# Nanobody mutations at the KH-like domain of Der

The target is the KH-like domain of the GTPase Der from Heliobacterium modesticaldum.

Target sequence: RRISTSVLNELLADIQRVTPAPTDRGRRLKILFVTQTAVKPPTFVFFVNDEDLFHFSYRRHVENRFRETFGFEGVPMRFFIRERE

Starting nanobody, numbered sequentially along the chain: QVKLEESGGGLVQAGGSLRLSCAASERTSSDFIMAWFRQAPGAEREFVAVIDWSDGSTYYADSVKGRFTISRDNAKVTVYLQMNNLKREDTAVYFCAVFEPAGLFTPAEFYDYWGQGTQVTVSS

Structure prediction before any mutation:
Amino acid sequence: RRISTSVLNELLADIQRVTPAPTDRGRRLKILFVTQTAVKPPTFVFFVNDEDLFHFSYRRHVENRFRETFGFEGVPMRFFIRERE
Amino acid sequence: QVKLEESGGGLVQAGGSLRLSCAASERTSSDFIMAWFRQAPGAEREFVAVIDWSDGSTYYADSVKGRFTISRDNAKVTVYLQMNNLKREDTAVYFCAVFEPAGLFTPAEFYDYWGQGTQVTVSS
């Protein structure tokens, strides 16, 4: 199942608003936008300000929200991080 | 290989409007994403807006929601950024970017293409 870029990003914005990423040395992860690039398995690519800020615990939180919201419980999903240039 | 040609920048008074264009070469696939970024002097490049070419869905940075609109012309493989109610904070070089998936077997890999940028200056 492919989810539109607008729907993905509305959820992403809500996640960051409700549970901001922790700061690291005075900097905070900013996830600029997300898109889905495959459906088998569902694969998402996140474009971020600094990939080193996307720590495992926050990534797991984002993944869980995606599973819960889009009905992917028990489905292997792939999440990839791209730093903007 | 994708080549990007940006146009439409210029000097405008606060409250005014501009429309930016970004034409992609005919060598793009149908599964690409086009986006606008901007960079003010002394600042990091920031996200402005994105359009997913495959379904036309869009997303905007909070700072521009309600004022900027991204749209496309499928026949020309061209994206537009309509900028209304411009503010001094919108002064920046605006860059068009294309993110093209590298292939069906490498869904996380993208080819990134960037335009040269077009200056938008908002005077008070």
């Amino acid at each position: 199942r492919r989810i539109s870029t607008s729907v993905l990003n509305e959820l992403l914005a809500d996640i960051q608003r409700v549970t901001p990423a922790p700061t690291d040395r005075g900097r905070r992860l900013k996830i600029l936008f997300v898109t889905q690039t495959a459906v088998k398995p569902p694969t998402f690519v996140f474009f971020v300000n600094d990939e080193d800020l996307f720590h495992f615990s926050y990534r797991r939180h984002v993944e869980n929200r995606f599973r819960e919201t889009f009905g992917f419980e028990g489905v292997p999903m792939r999440f990839f991080i791209r730093e903007r240039e | 290989q994708v080549k990007l040609e940006e146009s439409g920048g210029g000097l405008v008074q606060a409250g005014g409007s501009l429309r930016l264009s970004c034409a992609a070469s005919e060598r793009t696939s149908s599964d690409f994403i086009m986006a606008w970024f901007r960079q003010a002097p002394g600042a990091e490049r920031e996200f402005v807006a994105v359009i997913d070419w495959s379904d036309g869905s869009t997303y905007y940075a909070d700072s521009v929601k309600g004022r900027f609109t991204i749209s496309r012309d499928n026949a020309k493989v061209t994206v537009y950024l309509q900028m209304n109610n411009l503010k001094r904070e919108d002064t920046a070089v605006y860059f068009c970017a294309v993110f093209e998936p590298a292939g069906l077997f490498t869904p996380a890999e993208f080819y990134d293409y960037w335009g040269q940028g077009t200056q938008v200056t908002v005077s008070s």

Every structure and every effect on binding described here comes from computation, not from experiment.

## CDR3 on the target's strands

The first mutation is F99->Y in the binder's CDR3, where the phenylalanine rests against target F33 and F47. Predicted binding is improved, and this mutant becomes the best design so far. Tyrosine keeps both aromatic contacts and adds a hydrogen bond to the backbone of target R84, the likely source of the gain. Elsewhere, binder E44 forms a salt bridge with target R27, and binder F110 meets target R82.

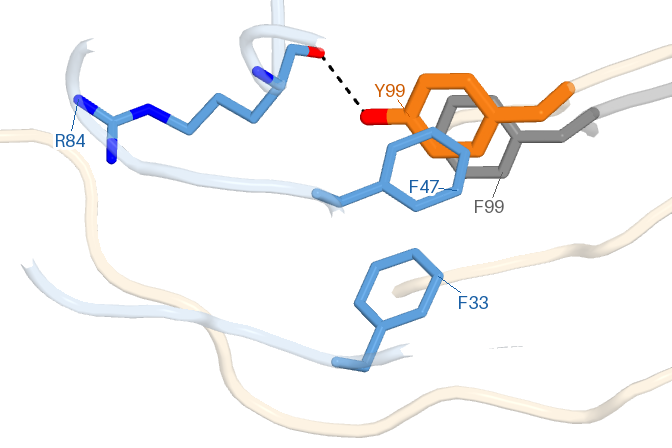
F99->Y beside target F33, F47 and R84, with the old side chain in gray, the new one in orange and target residues in blue. In every panel, a dashed line is a polar contact in that particular model; some don't hold up in repeat predictions, and the text doesn't count them.

F110->Y makes the same substitution at a CDR3 ring that touches target T37, V45, F47 and R82. The calculation disfavors it, so F110 stays. Tyrosine keeps the first three contacts and a backbone hydrogen bond to R82, but no longer lies against that arginine. Its hydroxyl finds no partner, which may be costly on a largely nonpolar patch.

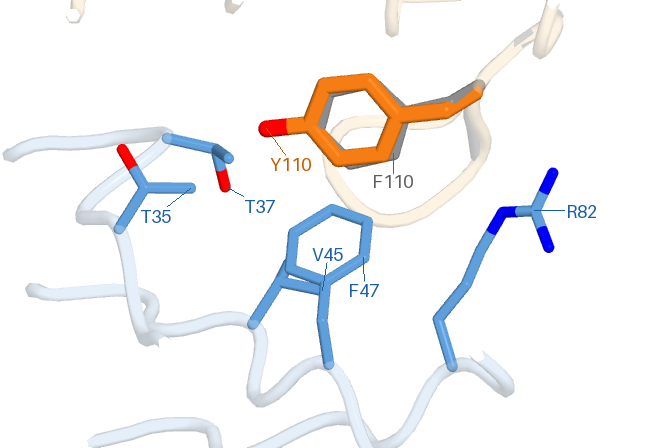
F110->Y with target T37, V45, F47 and R82.

## CDR1 and CDR2 between helix and strand

In CDR2, D52->W replaces an aspartate that touches and hydrogen-bonds to T5 in the target's helix. Predicted binding is greatly reduced, and the mutation is dropped. The mutant cannot be placed reliably on the target. Tryptophan is probably too bulky for a site that holds a short polar group.

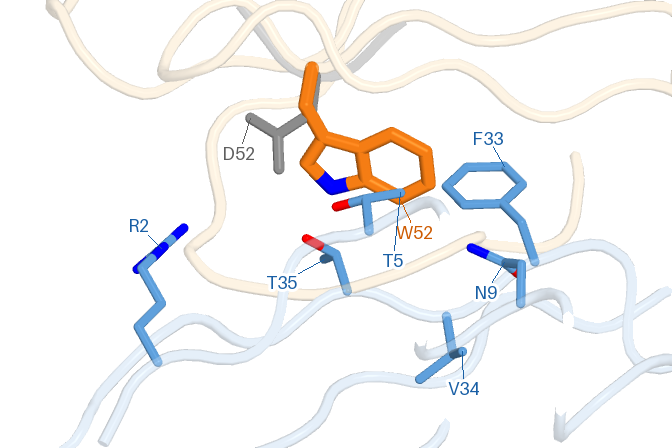
D52->W overlaid on the earlier design's pose, near target R2, T5, F33 and T35.

I33->A shortens a CDR1 side chain that lies against the target's strand residues F33 and T35. This mutant is strongly disfavored by the calculation and set aside. Its binding mode is uncertain, but a lone methyl group presumably cannot fill the space that isoleucine occupies.

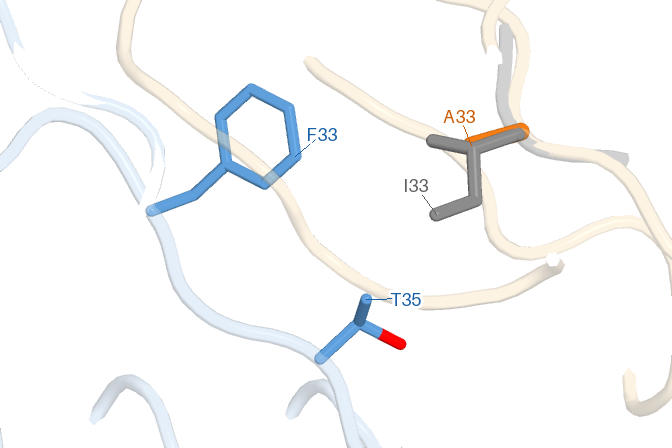
I33->A superimposed on the earlier design's pose, with target F33 and T35.

The CDR2 mutation S54->R changes a serine that only grazes target R2. Predicted binding improves greatly, and R54 joins Y99 in the best design so far. The arginine hydrogen-bonds to target T35 and the backbone of Q36 while lying alongside R2. Its long reach to these polar partners appears to outweigh the repulsion between two positive charges. Binder E44 also gains a salt bridge to target R84, and binder Y99 a contact with target R82.

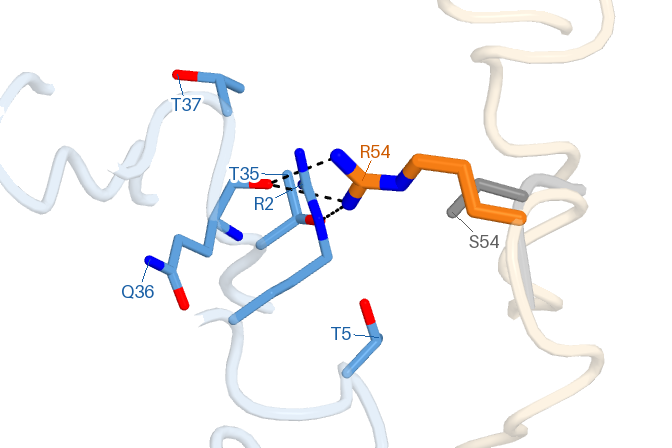
S54->R among target R2, T5, T35, Q36 and T37.

I33->L swaps the CDR1 isoleucine, still against target F33 and T35, for its isomer. The result is reduced predicted binding, and isoleucine is retained. Leucine touches T35 but loses F33, which binder Y59 now contacts. Salt bridges from binder E44 and R45 to target R84 and E85 disappear, as does the contact of binder Y99 with target R82. Shape seems to matter here as well as hydrophobicity, since leucine branches one carbon farther out.

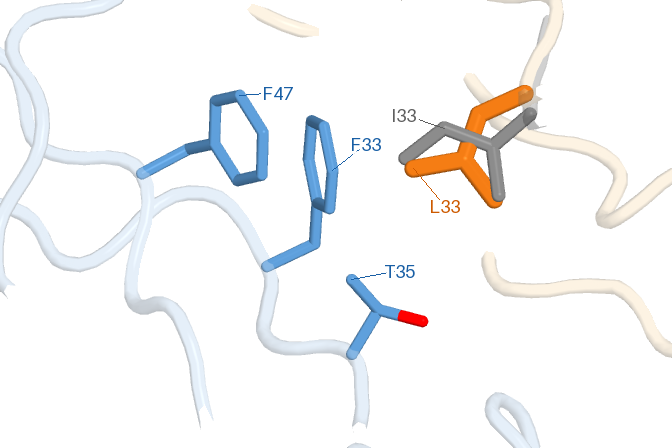
I33->L next to target F33, T35 and F47.

Y59->H alters a CDR2 tyrosine that leans on N9 and A13 of the target's helix. The calculation disfavors the mutant, which is not kept. Histidine touches N9 but not A13, and the same two salt bridges and the R82 contact are lost as with I33->L. A more polar ring may suit this spot less well, though the contacts do not establish the cause.

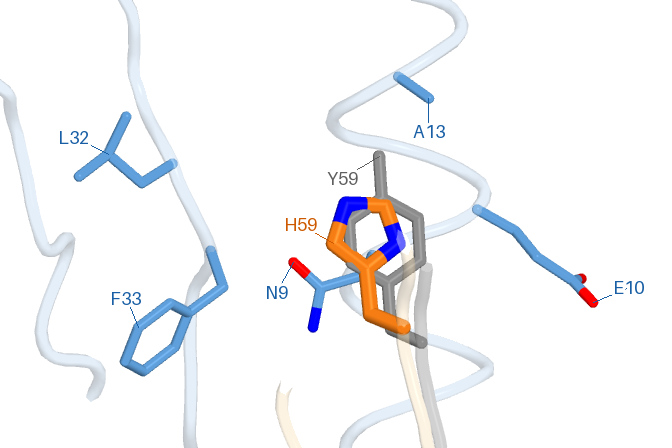
Y59->H with target N9, E10, A13, L32 and F33.

## CDR3 from target T37 to R84

P107->K replaces a CDR3 proline that touches target T43 and makes a backbone hydrogen bond to target T37. Predicted binding falls sharply, so the proline remains. No dependable model of the complex emerges. Proline restricts the backbone, and a flexible lysine may no longer hold the loop in shape for that bond.

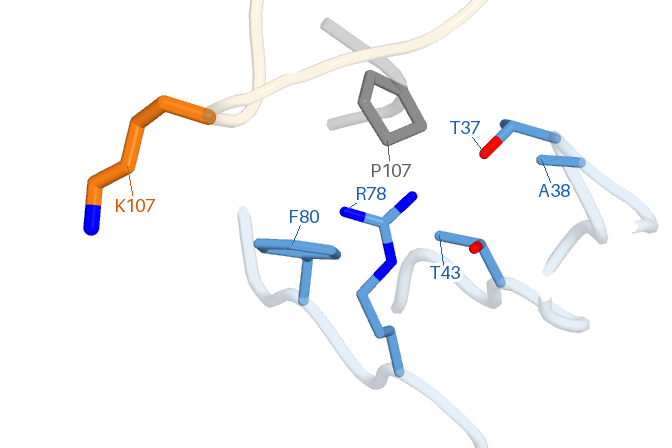
P107->K laid onto the earlier design's pose, near target T37, T43, R78 and F80.

F110->R puts a charged side chain in place of the binder's ring against target T37, V45, F47 and R82. It is strongly disfavored by the calculation and rejected. The mutant's position on the target is uncertain. Burying a charge on a nonpolar patch near R82 would be costly, and together with F110->Y this suggests that the site prefers a purely hydrophobic group.

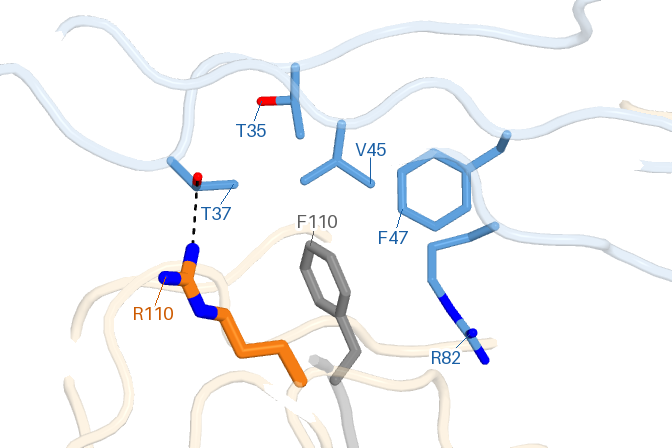
F110->R with target T37, V45, F47 and R82.

P107->D brings a short, negative side chain to the binder position that contacts target T37 and T43. There is a large reduction in predicted binding, and P107 is kept. Again the complex cannot be modelled with confidence. Since both charges fare badly, the likely problem is the loss of the proline ring, or charge of either sign at this spot.

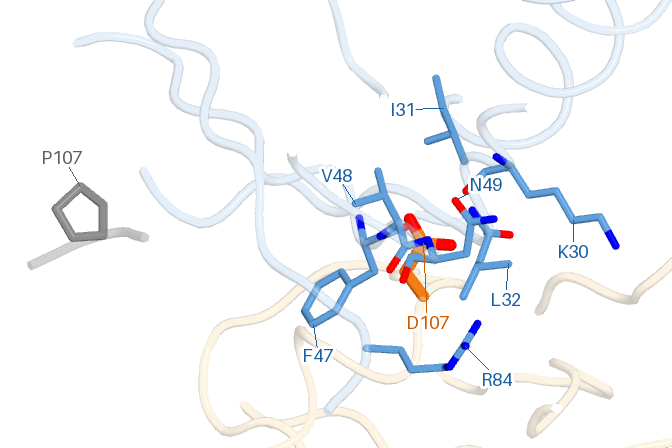
P107->D overlaid on the earlier design's pose, with target L32, F47, N49 and R84.

Y99->F reverses the first mutation, now with R54 present. The binder's tyrosine at this stage touches target F33, F47, R82 and R84 and hydrogen-bonds to the R84 backbone. Predicted binding is greatly reduced, so Y99 stays. Phenylalanine keeps only the two aromatic contacts. Binder F37 and E44 also lose target R84, and binder I33 loses target F33. The side chains differ by one hydroxyl, which appears to anchor the R84 loop and steady the contacts around it.

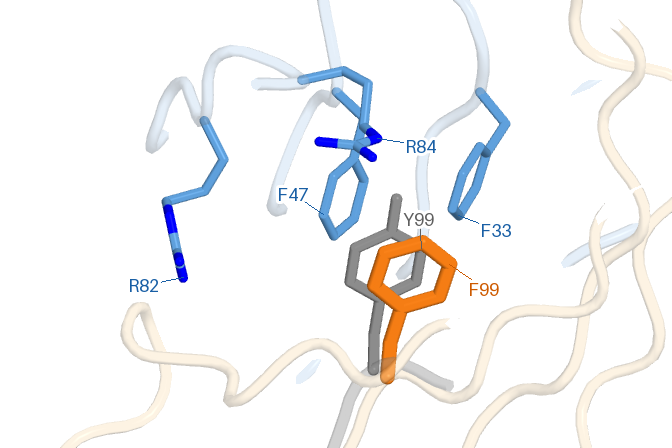
Y99->F beside target F33, F47, R82 and R84.

## The helix side and the neighboring strand

Y59->V puts a small branched residue where the binder's tyrosine meets target N9 and A13. Predicted binding is essentially unchanged, and the best design so far keeps Y59. Valine touches only N9, while the rest of CDR2 readjusts. Binder D52 gains a hydrogen bond to target T35, and binder D55 takes over from S57 in bonding to the backbone of target T5. These shifts may compensate, so losing A13 need not by itself explain the histidine result.

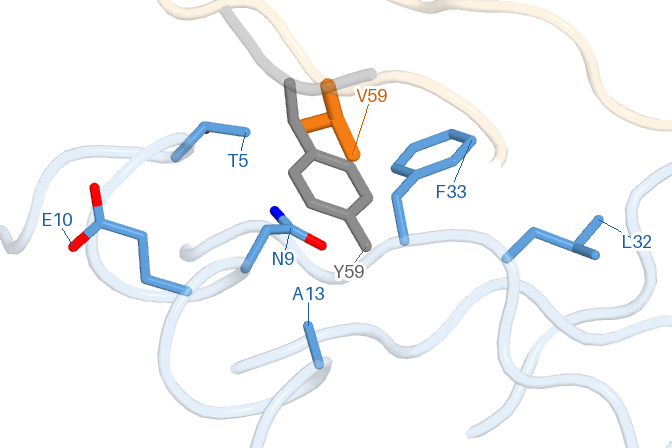
Y59->V with target T5, N9, A13 and F33.

Y59->R tests a long, charged side chain at the same contact with target N9 and A13. The calculation strongly disfavors this mutant, and it is discarded. It yields no trustworthy arrangement on the target. Taken together, the three substitutions suggest that this position tolerates a change in size better than added polarity or charge.

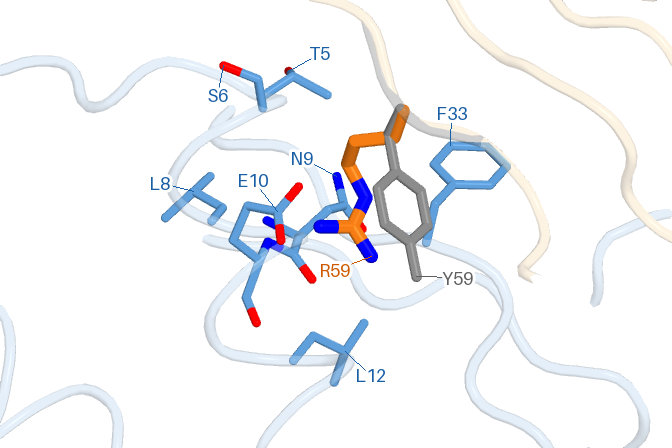
Y59->R superimposed on the earlier design's pose, near target T5, S6, N9 and E10.

D55->P changes a CDR2 aspartate that makes only glancing contact with target S4 and T5. Predicted binding drops steeply, and D55 is retained. The mutant has no well-defined placement, and such light contacts do not explain so large an effect. Proline may distort the loop that presents binder D52, R54 and S57.

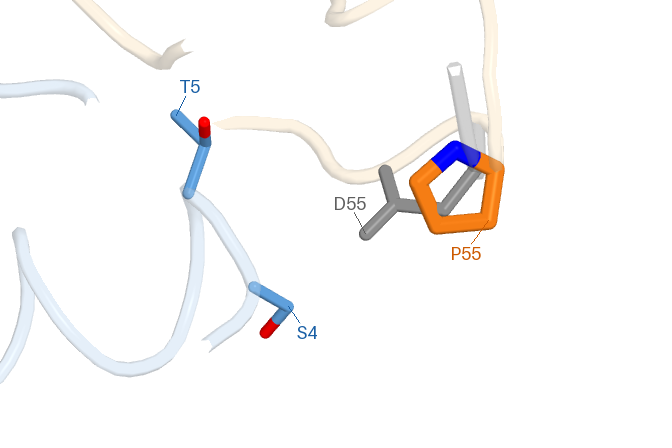
D55->P laid onto the earlier design's pose, with target S4 and T5.

I33->Q introduces an amide where the CDR1 isoleucine contacts target F33 and T35. It is strongly disfavored by the calculation and not carried forward. The modelled complex is unreliable. A polar group probably suits the face of target F33 poorly, and the alanine, leucine and glutamine results all point to a need for isoleucine's nonpolar shape.

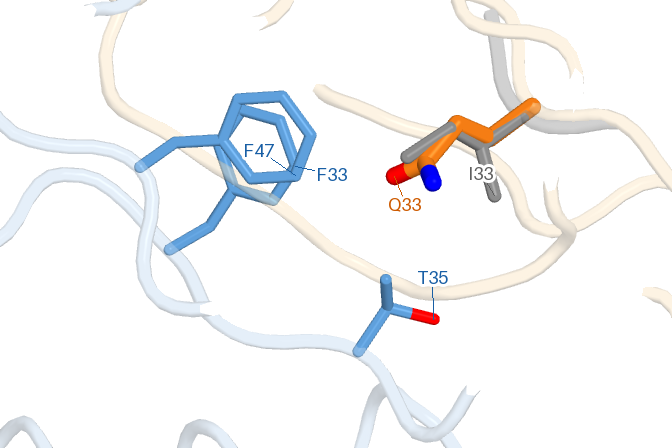
I33->Q overlaid on the earlier design's pose, near target F33, T35 and F47.

## CDR3 beside target F47 and R82 to E85

D112->Y replaces a CDR3 aspartate that forms a salt bridge with target R82. Predicted binding is improved, and Y112 joins R54 and Y99 in the best design so far. The ring contacts target F47, R84 and E85, and the residue hydrogen-bonds to the backbone of target E83. This broader contact probably more than repays the lost salt bridge.

Other contacts shift too. Binder D52 and D55 gain salt bridges to target R2, and the backbone of binder A108 bonds to target R82. Binder R45 loses its salt bridge to target E85, and binder Y99 stops lying against target R82 and R84, although its hydrogen bond remains.

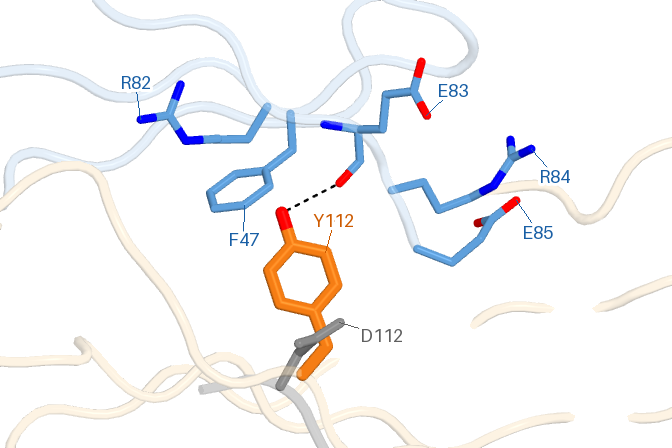
D112->Y among target F47, R82, E83, R84 and E85.

Y99->I puts an aliphatic side chain in place of the binder's tyrosine, which touches target F33 and F47 and bonds to the R84 backbone. The calculation strongly disfavors it, and Y99 is kept. Isoleucine contacts target F33, T35 and F47 but cannot make the hydrogen bond. Binder F37 shifts from target R84 to L32 and F33, while binder R45 loses its backbone bond to R84 and sits near that like charge. As with phenylalanine, nonpolar contact alone seems unable to hold the R84 loop.

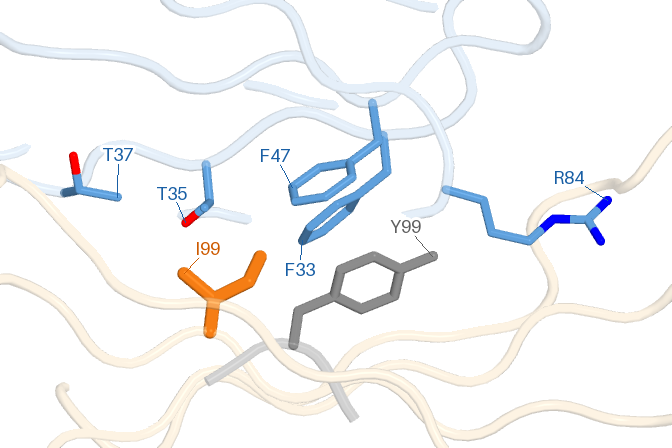
Y99->I with target F33, T35, F47 and R84.

## The whole interface

The best design overall carries S54->R + F99->Y + D112->Y. Its predicted binding is greatly improved over the start, and its interface is modelled with confidence.

Final sequence: QVKLEESGGGLVQAGGSLRLSCAASERTSSDFIMAWFRQAPGAEREFVAVIDWRDGSTYYADSVKGRFTISRDNAKVTVYLQMNNLKREDTAVYFCAVYEPAGLFTPAEFYYYWGQGTQVTVSS

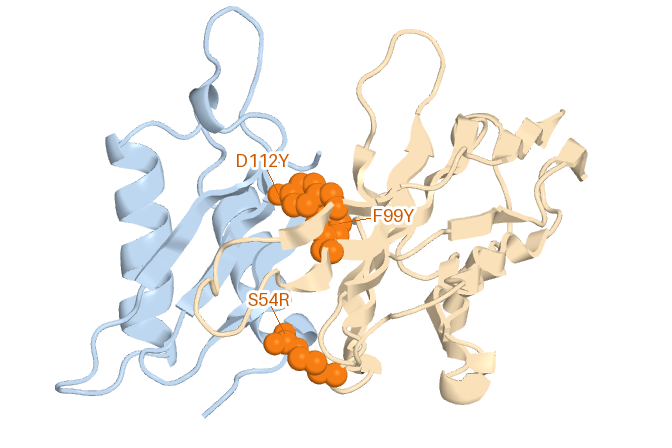
The final complex, with the target in pale blue, the binder in pale orange and side chains that differ from the start as orange spheres.

On the target's strands, the predictions favor closely fitting nonpolar side chains: isoleucine at binder position 33 against target F33 and T35, and phenylalanine at 110 against target T37, V45 and F47. Proline is preferred at binder position 107, beside target T37 and T43.

Around this patch, they favor large side chains that also form hydrogen bonds. Binder Y99 and Y112 both touch target F47 and bond to the backbone of R84 and E83, respectively, while binder R54 reaches target T35 and Q36. By the helix, a short aspartate suits binder position 52, and either tyrosine or valine serves at 59.

The changes to avoid, by these calculations, are removing the hydroxyl at binder position 99, shrinking or reshaping 33, adding polarity or charge at 33, 59, 107 or 110, and placing tryptophan at 52 or proline at 55.